Designing a minibinder against a mosquito C-type lectin

A binder for this site on the C-type lectin 37Da-like protein of Uranotaenia lowii has to deal with mixed chemistry. Aromatic and aliphatic side chains lie among polar loops and charged groups, so covering the greasy parts risks burying polar atoms without a partner.

Target sequence: MKLIVPLFTFVLLSSAYKFTVPPFAANWHLAHELCSSFGQRLVTVETREKYDKLQTFLKSSDKFTAVCMFWIAASDLAEENTFSWLHTGRLVTFAKWSPKEPFKSKDRERCVRMKHDTATLNTTDFLWGVMPCTNSYYFVCETVEDVISFNG

Starting binder, 72 residues: MTEEEMRELLKENADIPEELERRRRAREAAGRSEPSGEEREREEALSRRAVEIVRMYHRWAQENPDARSSLQ

All structures and outcomes were computed rather than measured, with each predicted change in binding taken from how a structure prediction model scored that variant's interface. Every trial was built on the baseline, meaning the best design up to that point, and only mutations that became part of a new baseline were carried forward.

Trial 1 made V51→D/H58→K in the binder's second helix. V51 had rested against target L30, and H58 had only grazed target S37. The pair scored above the starting design and became the baseline. In a shifted pose, D51 hydrogen-bonded to the target's N27 backbone and side chain and to S136, while still touching L30. K58 formed a salt bridge with target E33 and lay against target L34. Both gave polar target groups a partner, which probably helped, though their shares could not be separated.

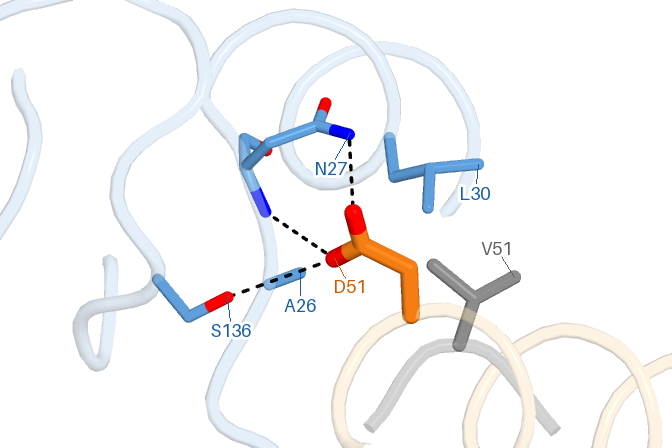
Binder V51→D with target A26, N27, L30 and S136, showing the old side chain in gray, the new one in orange and the target's residues in blue. In every panel, a dashed line is a polar contact in that particular model; some don't hold up in repeat predictions, and the text doesn't count them.

Trial 2 reversed a charge in the second helix with R40→E. The arginine had made no lasting contact with the target. The variant scored about level with the baseline and was not kept. E40 did form a salt bridge with target R108, but an exposed ion pair may gain little over leaving both charges in water.

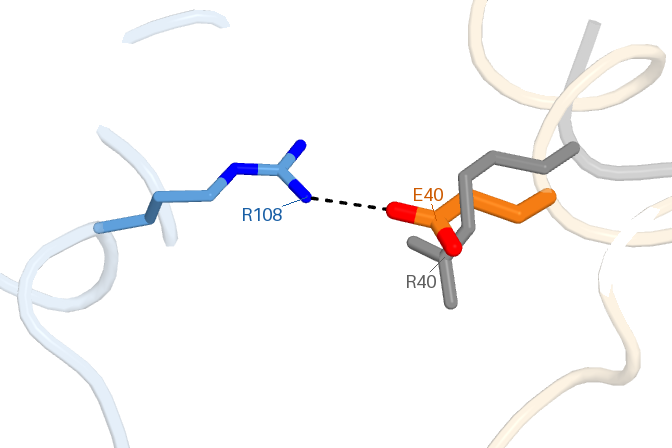
Binder R40→E with target R108.

In trial 3, P17→V replaced a first-helix proline that sat against target A25. This scored above the baseline and was carried forward. V17 kept that contact and also reached target Y138. Further along the binder, R24 settled against target Y137, E28 paired with target K115, and E34 hydrogen-bonded to target S105. Valine supplies a small nonpolar surface and restores the backbone NH that proline lacks, so both packing and helix geometry may have benefited.

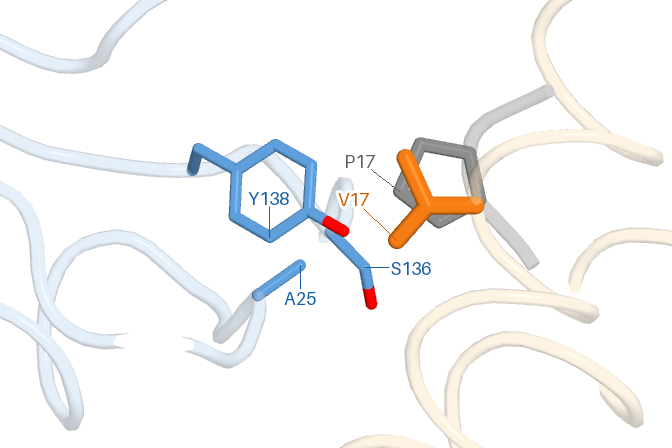
Binder P17→V with target A25, S136 and Y138.

Trial 4 combined E21→L/R25→K/E28→Y in the first helix. E21 had brushed target V67, M69 and Y137, R25 had leaned on V67, and E28 had held the salt bridge to K115. The result scored below the baseline. L21 packed against target M69, but K25 and Y28 found no stable partners, and binder D51 lost its bond to the target's N27 backbone. One new hydrophobic contact apparently did not make up for the several losses.

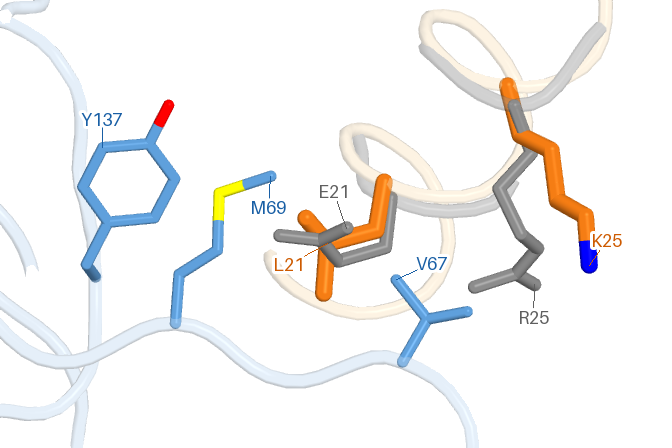
Binder E21→L/R25→K with target V67, M69 and Y137.

Trial 5 tested L20→V/R40→I. Binder L20, in the first helix, had no regular target contact, while R40 now lay near the like charges of target K106 and R108. The score was essentially unchanged, and the baseline stayed. Neither new residue engaged the target. With both an acidic and a neutral replacement making little difference, repulsion at position 40 seemed a minor cost.

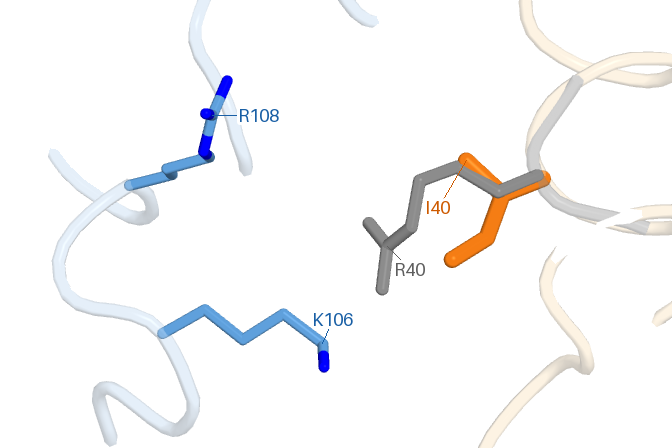
Binder R40→I with target K106 and R108.

Trial 6 was the single mutation N13→I in the first helix. The asparagine had packed against target F24 and hydrogen-bonded to the backbone of target A25. With isoleucine, the design scored below the baseline. The binder took up a different pose, in which I13 touched target F24 and F38. An isoleucine side chain cannot form hydrogen bonds, and the lost backbone bond had probably helped to position the helix.

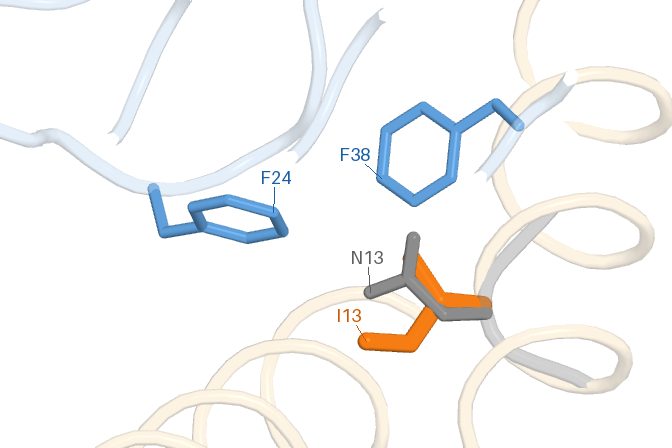
Binder N13→I with target F24 and F38, with the old binder laid onto the new pose.

Trial 7 introduced L20→P/E21→P/L71→I. L20 had been free of steady contacts, E21 had lightly touched target V67, M69 and Y137, and L71, in the binder's tail, had skimmed target P23. Together they scored below the baseline. P20 made no steady contact, P21 barely reached V67, and I71 still only skimmed P23. The binder also lost its contacts with target Y137, K115 and S105. Two consecutive prolines could well have disturbed the first helix, although neither was tested alone.

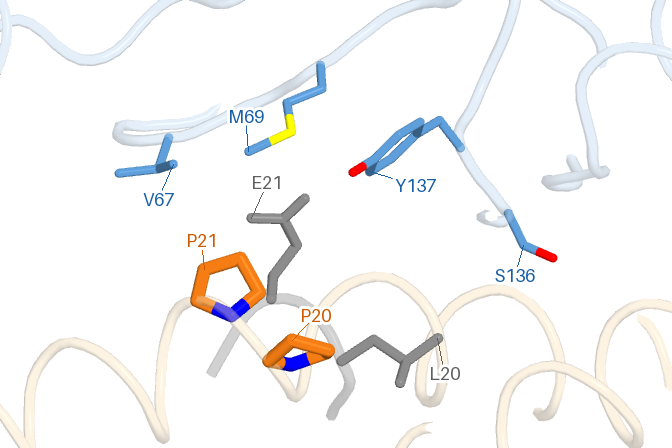
Binder L20→P/E21→P with target V67, M69, S136 and Y137.

Trial 8 changed both long helices with N13→G/Y57→F. N13 had contacted target F24 and the A25 backbone, and Y57 had nestled against target F24, L34 and F38. The variant scored far below the baseline. The model could not place it with confidence, so no new contacts could be read. Glycine removes the side-chain hydrogen bond and tends to loosen a helix, which may be explanation enough, but the cost of removing the tyrosine hydroxyl remained unknown.

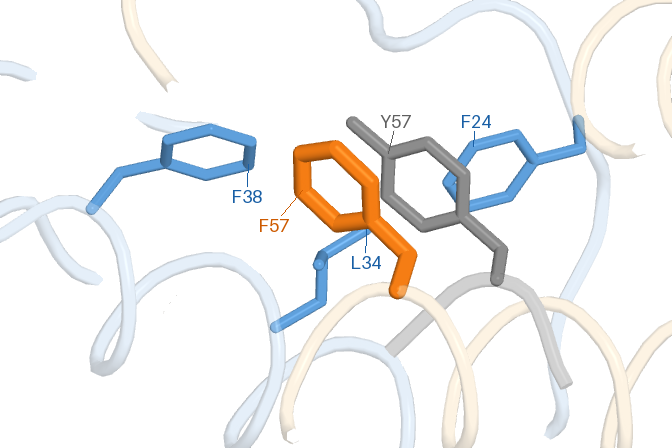
Binder Y57→F with target F24, L34 and F38.

In trial 9, R24→K altered a first-helix arginine that lay against target Y137 and hydrogen-bonded to it. The design scored much the same as the baseline and was set aside. K24 only grazed target M131 and Y137, and the binder's links from E28 to target K115 and from E34 to target S105 also disappeared. Their loss at so little cost suggested that these contacts were peripheral.

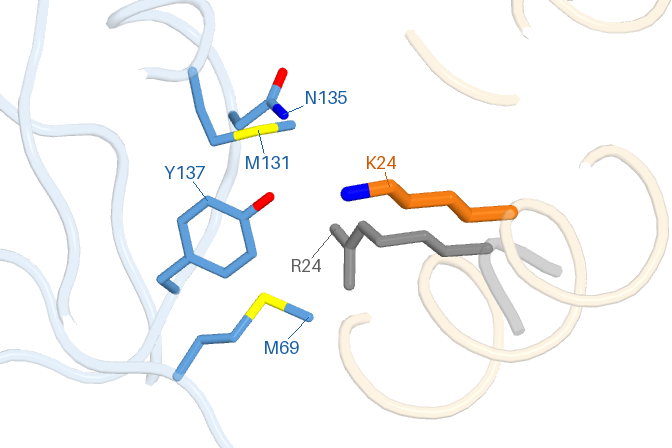
Binder R24→K with target M69, M131, N135 and Y137.

Trial 10 made N13→D/E21→Q/E44→K. N13 had held its bond to the target's A25 backbone beside F24. E21 had made glancing contact with target V67, M69 and Y137, as had second-helix E44 with target R108. This combination scored far below the baseline and gave no reliable pose. Aspartate is close to asparagine in shape, but it lacks the amide hydrogen-bond donor and would put a charge beside an aromatic ring. That was a plausible cause, though K44 could also have been repelled by R108.

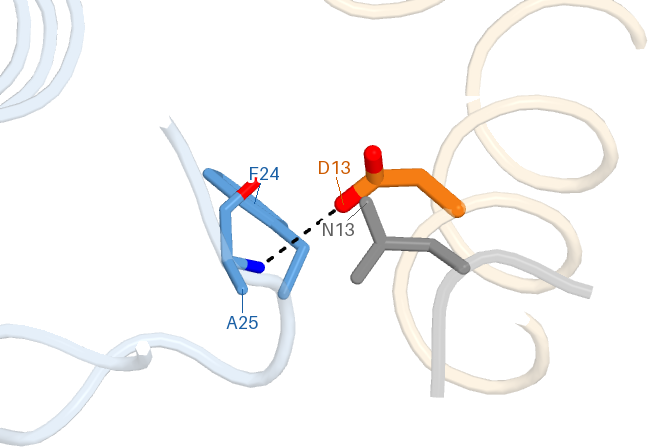
Binder N13→D with target F24 and A25.

Trial 11 examined E34→Q in the loop between the long helices. The glutamate had touched and hydrogen-bonded to target S105, close to the like charge of target E109. The score hardly moved, so the mutation was dropped. Q34 kept only a faint contact with S105. Losing the bond may have offset relief from repulsion, or neither may have mattered much.

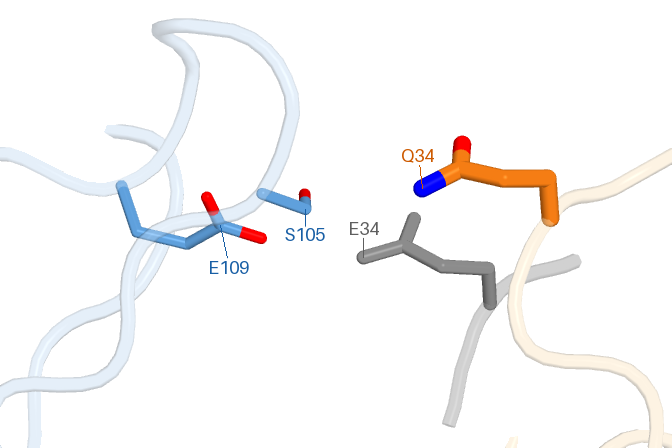
Binder E34→Q with target S105 and E109.

Trial 12 tried N13→H, again replacing the asparagine that met target F24 and the A25 backbone. On its own, this mutation scored far below the baseline, and the binder's placement became uncertain. Histidine can form hydrogen bonds, but its ring is bulkier and holds the donor in a different place. The position therefore seemed to need the particular geometry of asparagine as well as its polarity.

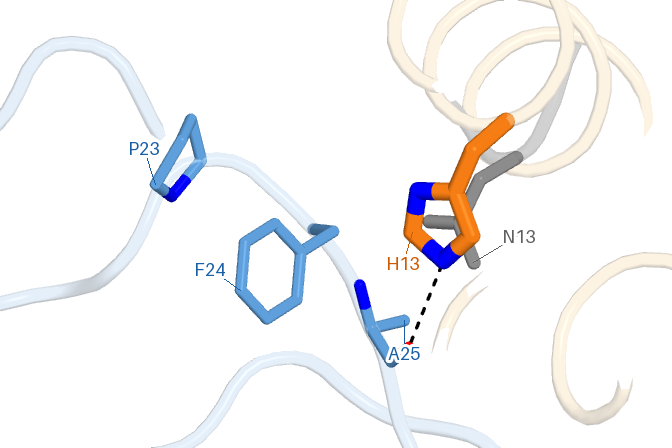
Binder N13→H with target P23, F24 and A25.

Trial 13 paired L20→Y/D51→S. L20 had no steady partner, whereas D51 had bonded to both the backbone and side chain of target N27 and packed against N27 and L30. The pair scored below the baseline. Y20 reached target N135 and Y137, but S51 retained only a bond to the N27 side chain. The shorter, uncharged serine probably anchored the helix less well, although the tyrosine may have contributed to the drop.

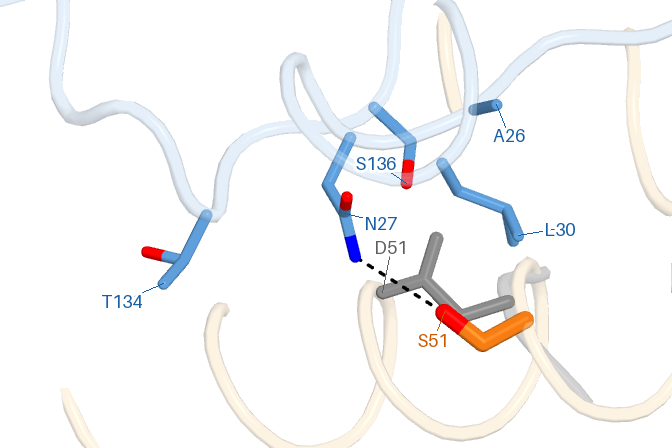
Binder D51→S with target A26, N27, L30, T134 and S136.

Trial 14 made three conservative mutations, L10→I/S33→T/L71→I. First-helix L10 had packed against target F24, loop residue S33 had no stable contact, and L71 had just reached target P23. The design scored far above the baseline and replaced it. I10 packed against both P23 and F24, I71 lightly touched both, and T33 stayed clear of the target. Binder V54 also met F24, and S47 bonded to target S136, while the R24 packing on target Y137 and the E28 bridge to target K115 were lost. A closer fit around P23 and F24 may have helped, but these modest changes did not fully explain the size of the gain or single out one mutation.

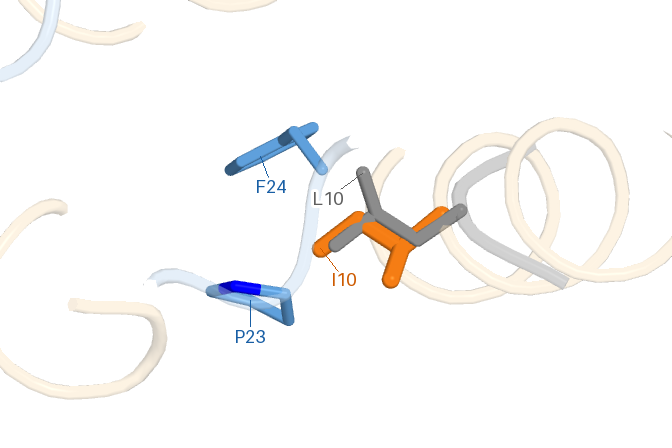
Binder L10→I with target P23 and F24.

Trial 15 placed R68→L in the binder's third helix, where the arginine had brushed target S37 and F38. It scored on a par with the baseline and was not retained. L68 made no consistent contact, presumably being too short to exploit the nearby aromatic ring.

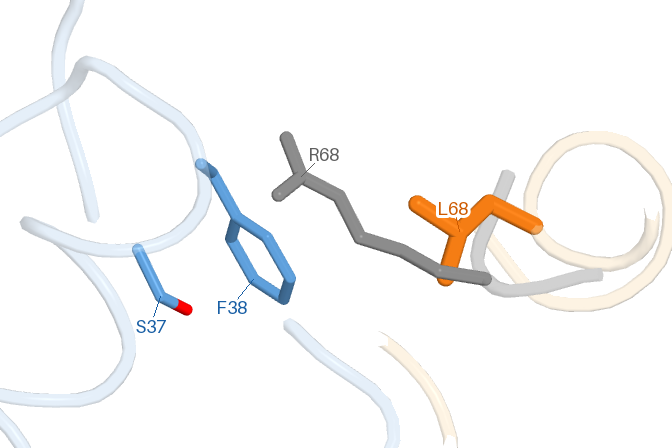
Binder R68→L with target S37 and F38.

Trial 16 combined A14→S/V54→Q/K58→L. First-helix A14 had barely met target Y138, and second-helix V54 had sat among target F24, A26, L30 and L34. K58 had bridged to target E33 while lying against L34. The variant scored below the baseline. S14 bonded to Y138, and Q54 bonded to S136 and the backbones of A25 and N27, while L58 kept the L34 contact without the salt bridge. Binder D51 lost its bond to the N27 backbone, and S47 its bond to S136. The glutamine thus appeared to take over existing partners while bringing polarity into a hydrophobic patch, though the lost salt bridge could equally have been responsible.

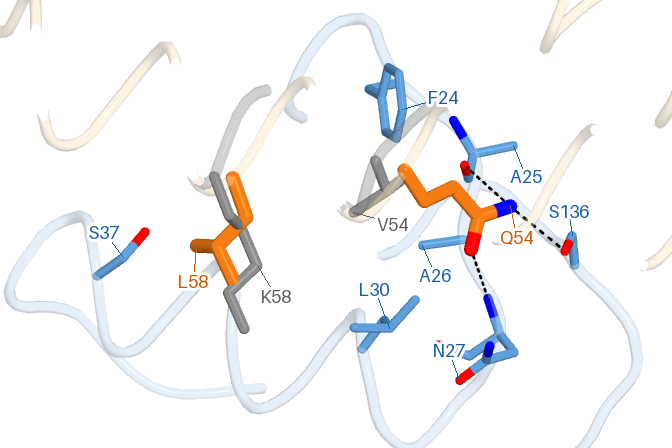
Binder V54→Q/K58→L with target F24, A25, A26, N27, L30, S37 and S136.

Trial 17 made I10→K, replacing the isoleucine that packed against target P23 and F24. Lysine scored above the baseline and was kept. K10 packed against the same two residues, and binder V54 lost its contact with target L34. The contacts did not explain the gain, although lysine's methylene chain might cover the rings while its charge stays in water.

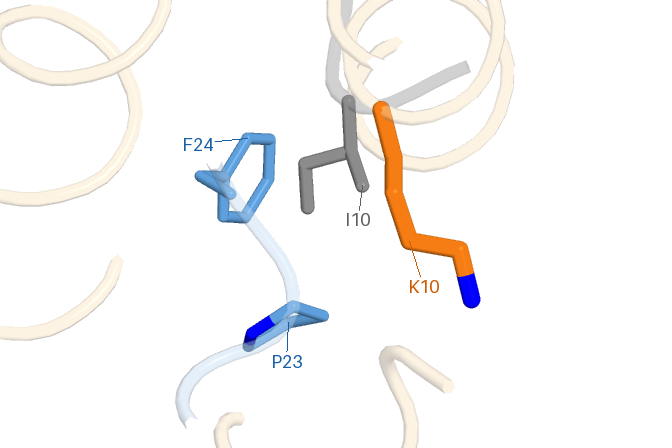
Binder I10→K with target P23 and F24.

The design from trial 17 was the best overall. It carried L10→K/P17→V/S33→T/V51→D/H58→K/L71→I and scored far above the starting binder, with a confidently predicted interface.

Final binder: MTEEEMRELKKENADIVEELERRRRAREAAGRTEPSGEEREREEALSRRADEIVRMYKRWAQENPDARSSIQ

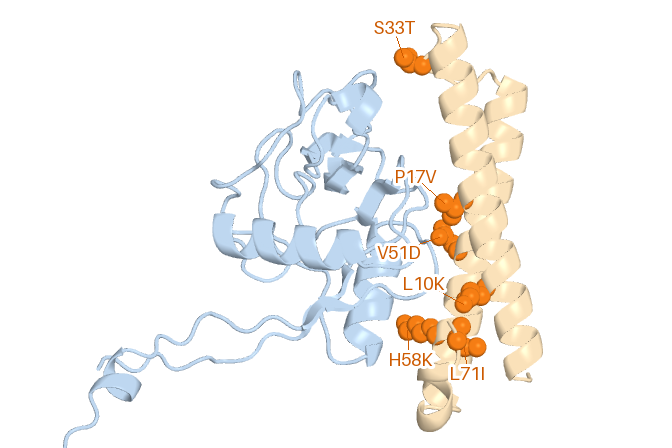
The whole final complex, with the target in pale blue, the binder in pale orange and the side chains that differ from the start as orange spheres.

For this target, the predictions favor a binder that surrounds the target's F24 with nonpolar surface. In the final model, binder M6, K10, N13, I53, Y57 and I71 all touched it, and the aromatic Y57 also covered target L34 and F38. Position 10 accommodated aliphatic side chains and did best with lysine. Valine was preferred to proline at position 17 beside target A25, and a small hydrophobic residue appeared to suit position 54 against target A26 and L30.

The predictions also favor a few well-placed polar groups. Asparagine at binder position 13, bonded to the target's A25 backbone, was the clearest requirement, since every variant that replaced it scored lower. Aspartate at 51 engaging target N27 and lysine at 58 pairing with target E33 were supported too, though only by trials with several mutations. The modelled results argue against disturbing these anchors, putting prolines into the first helix, or adding polar groups that compete for partners already satisfied. Single changes at binder positions 24, 34, 40 and 68, around the edge of the interface, offered little predicted benefit.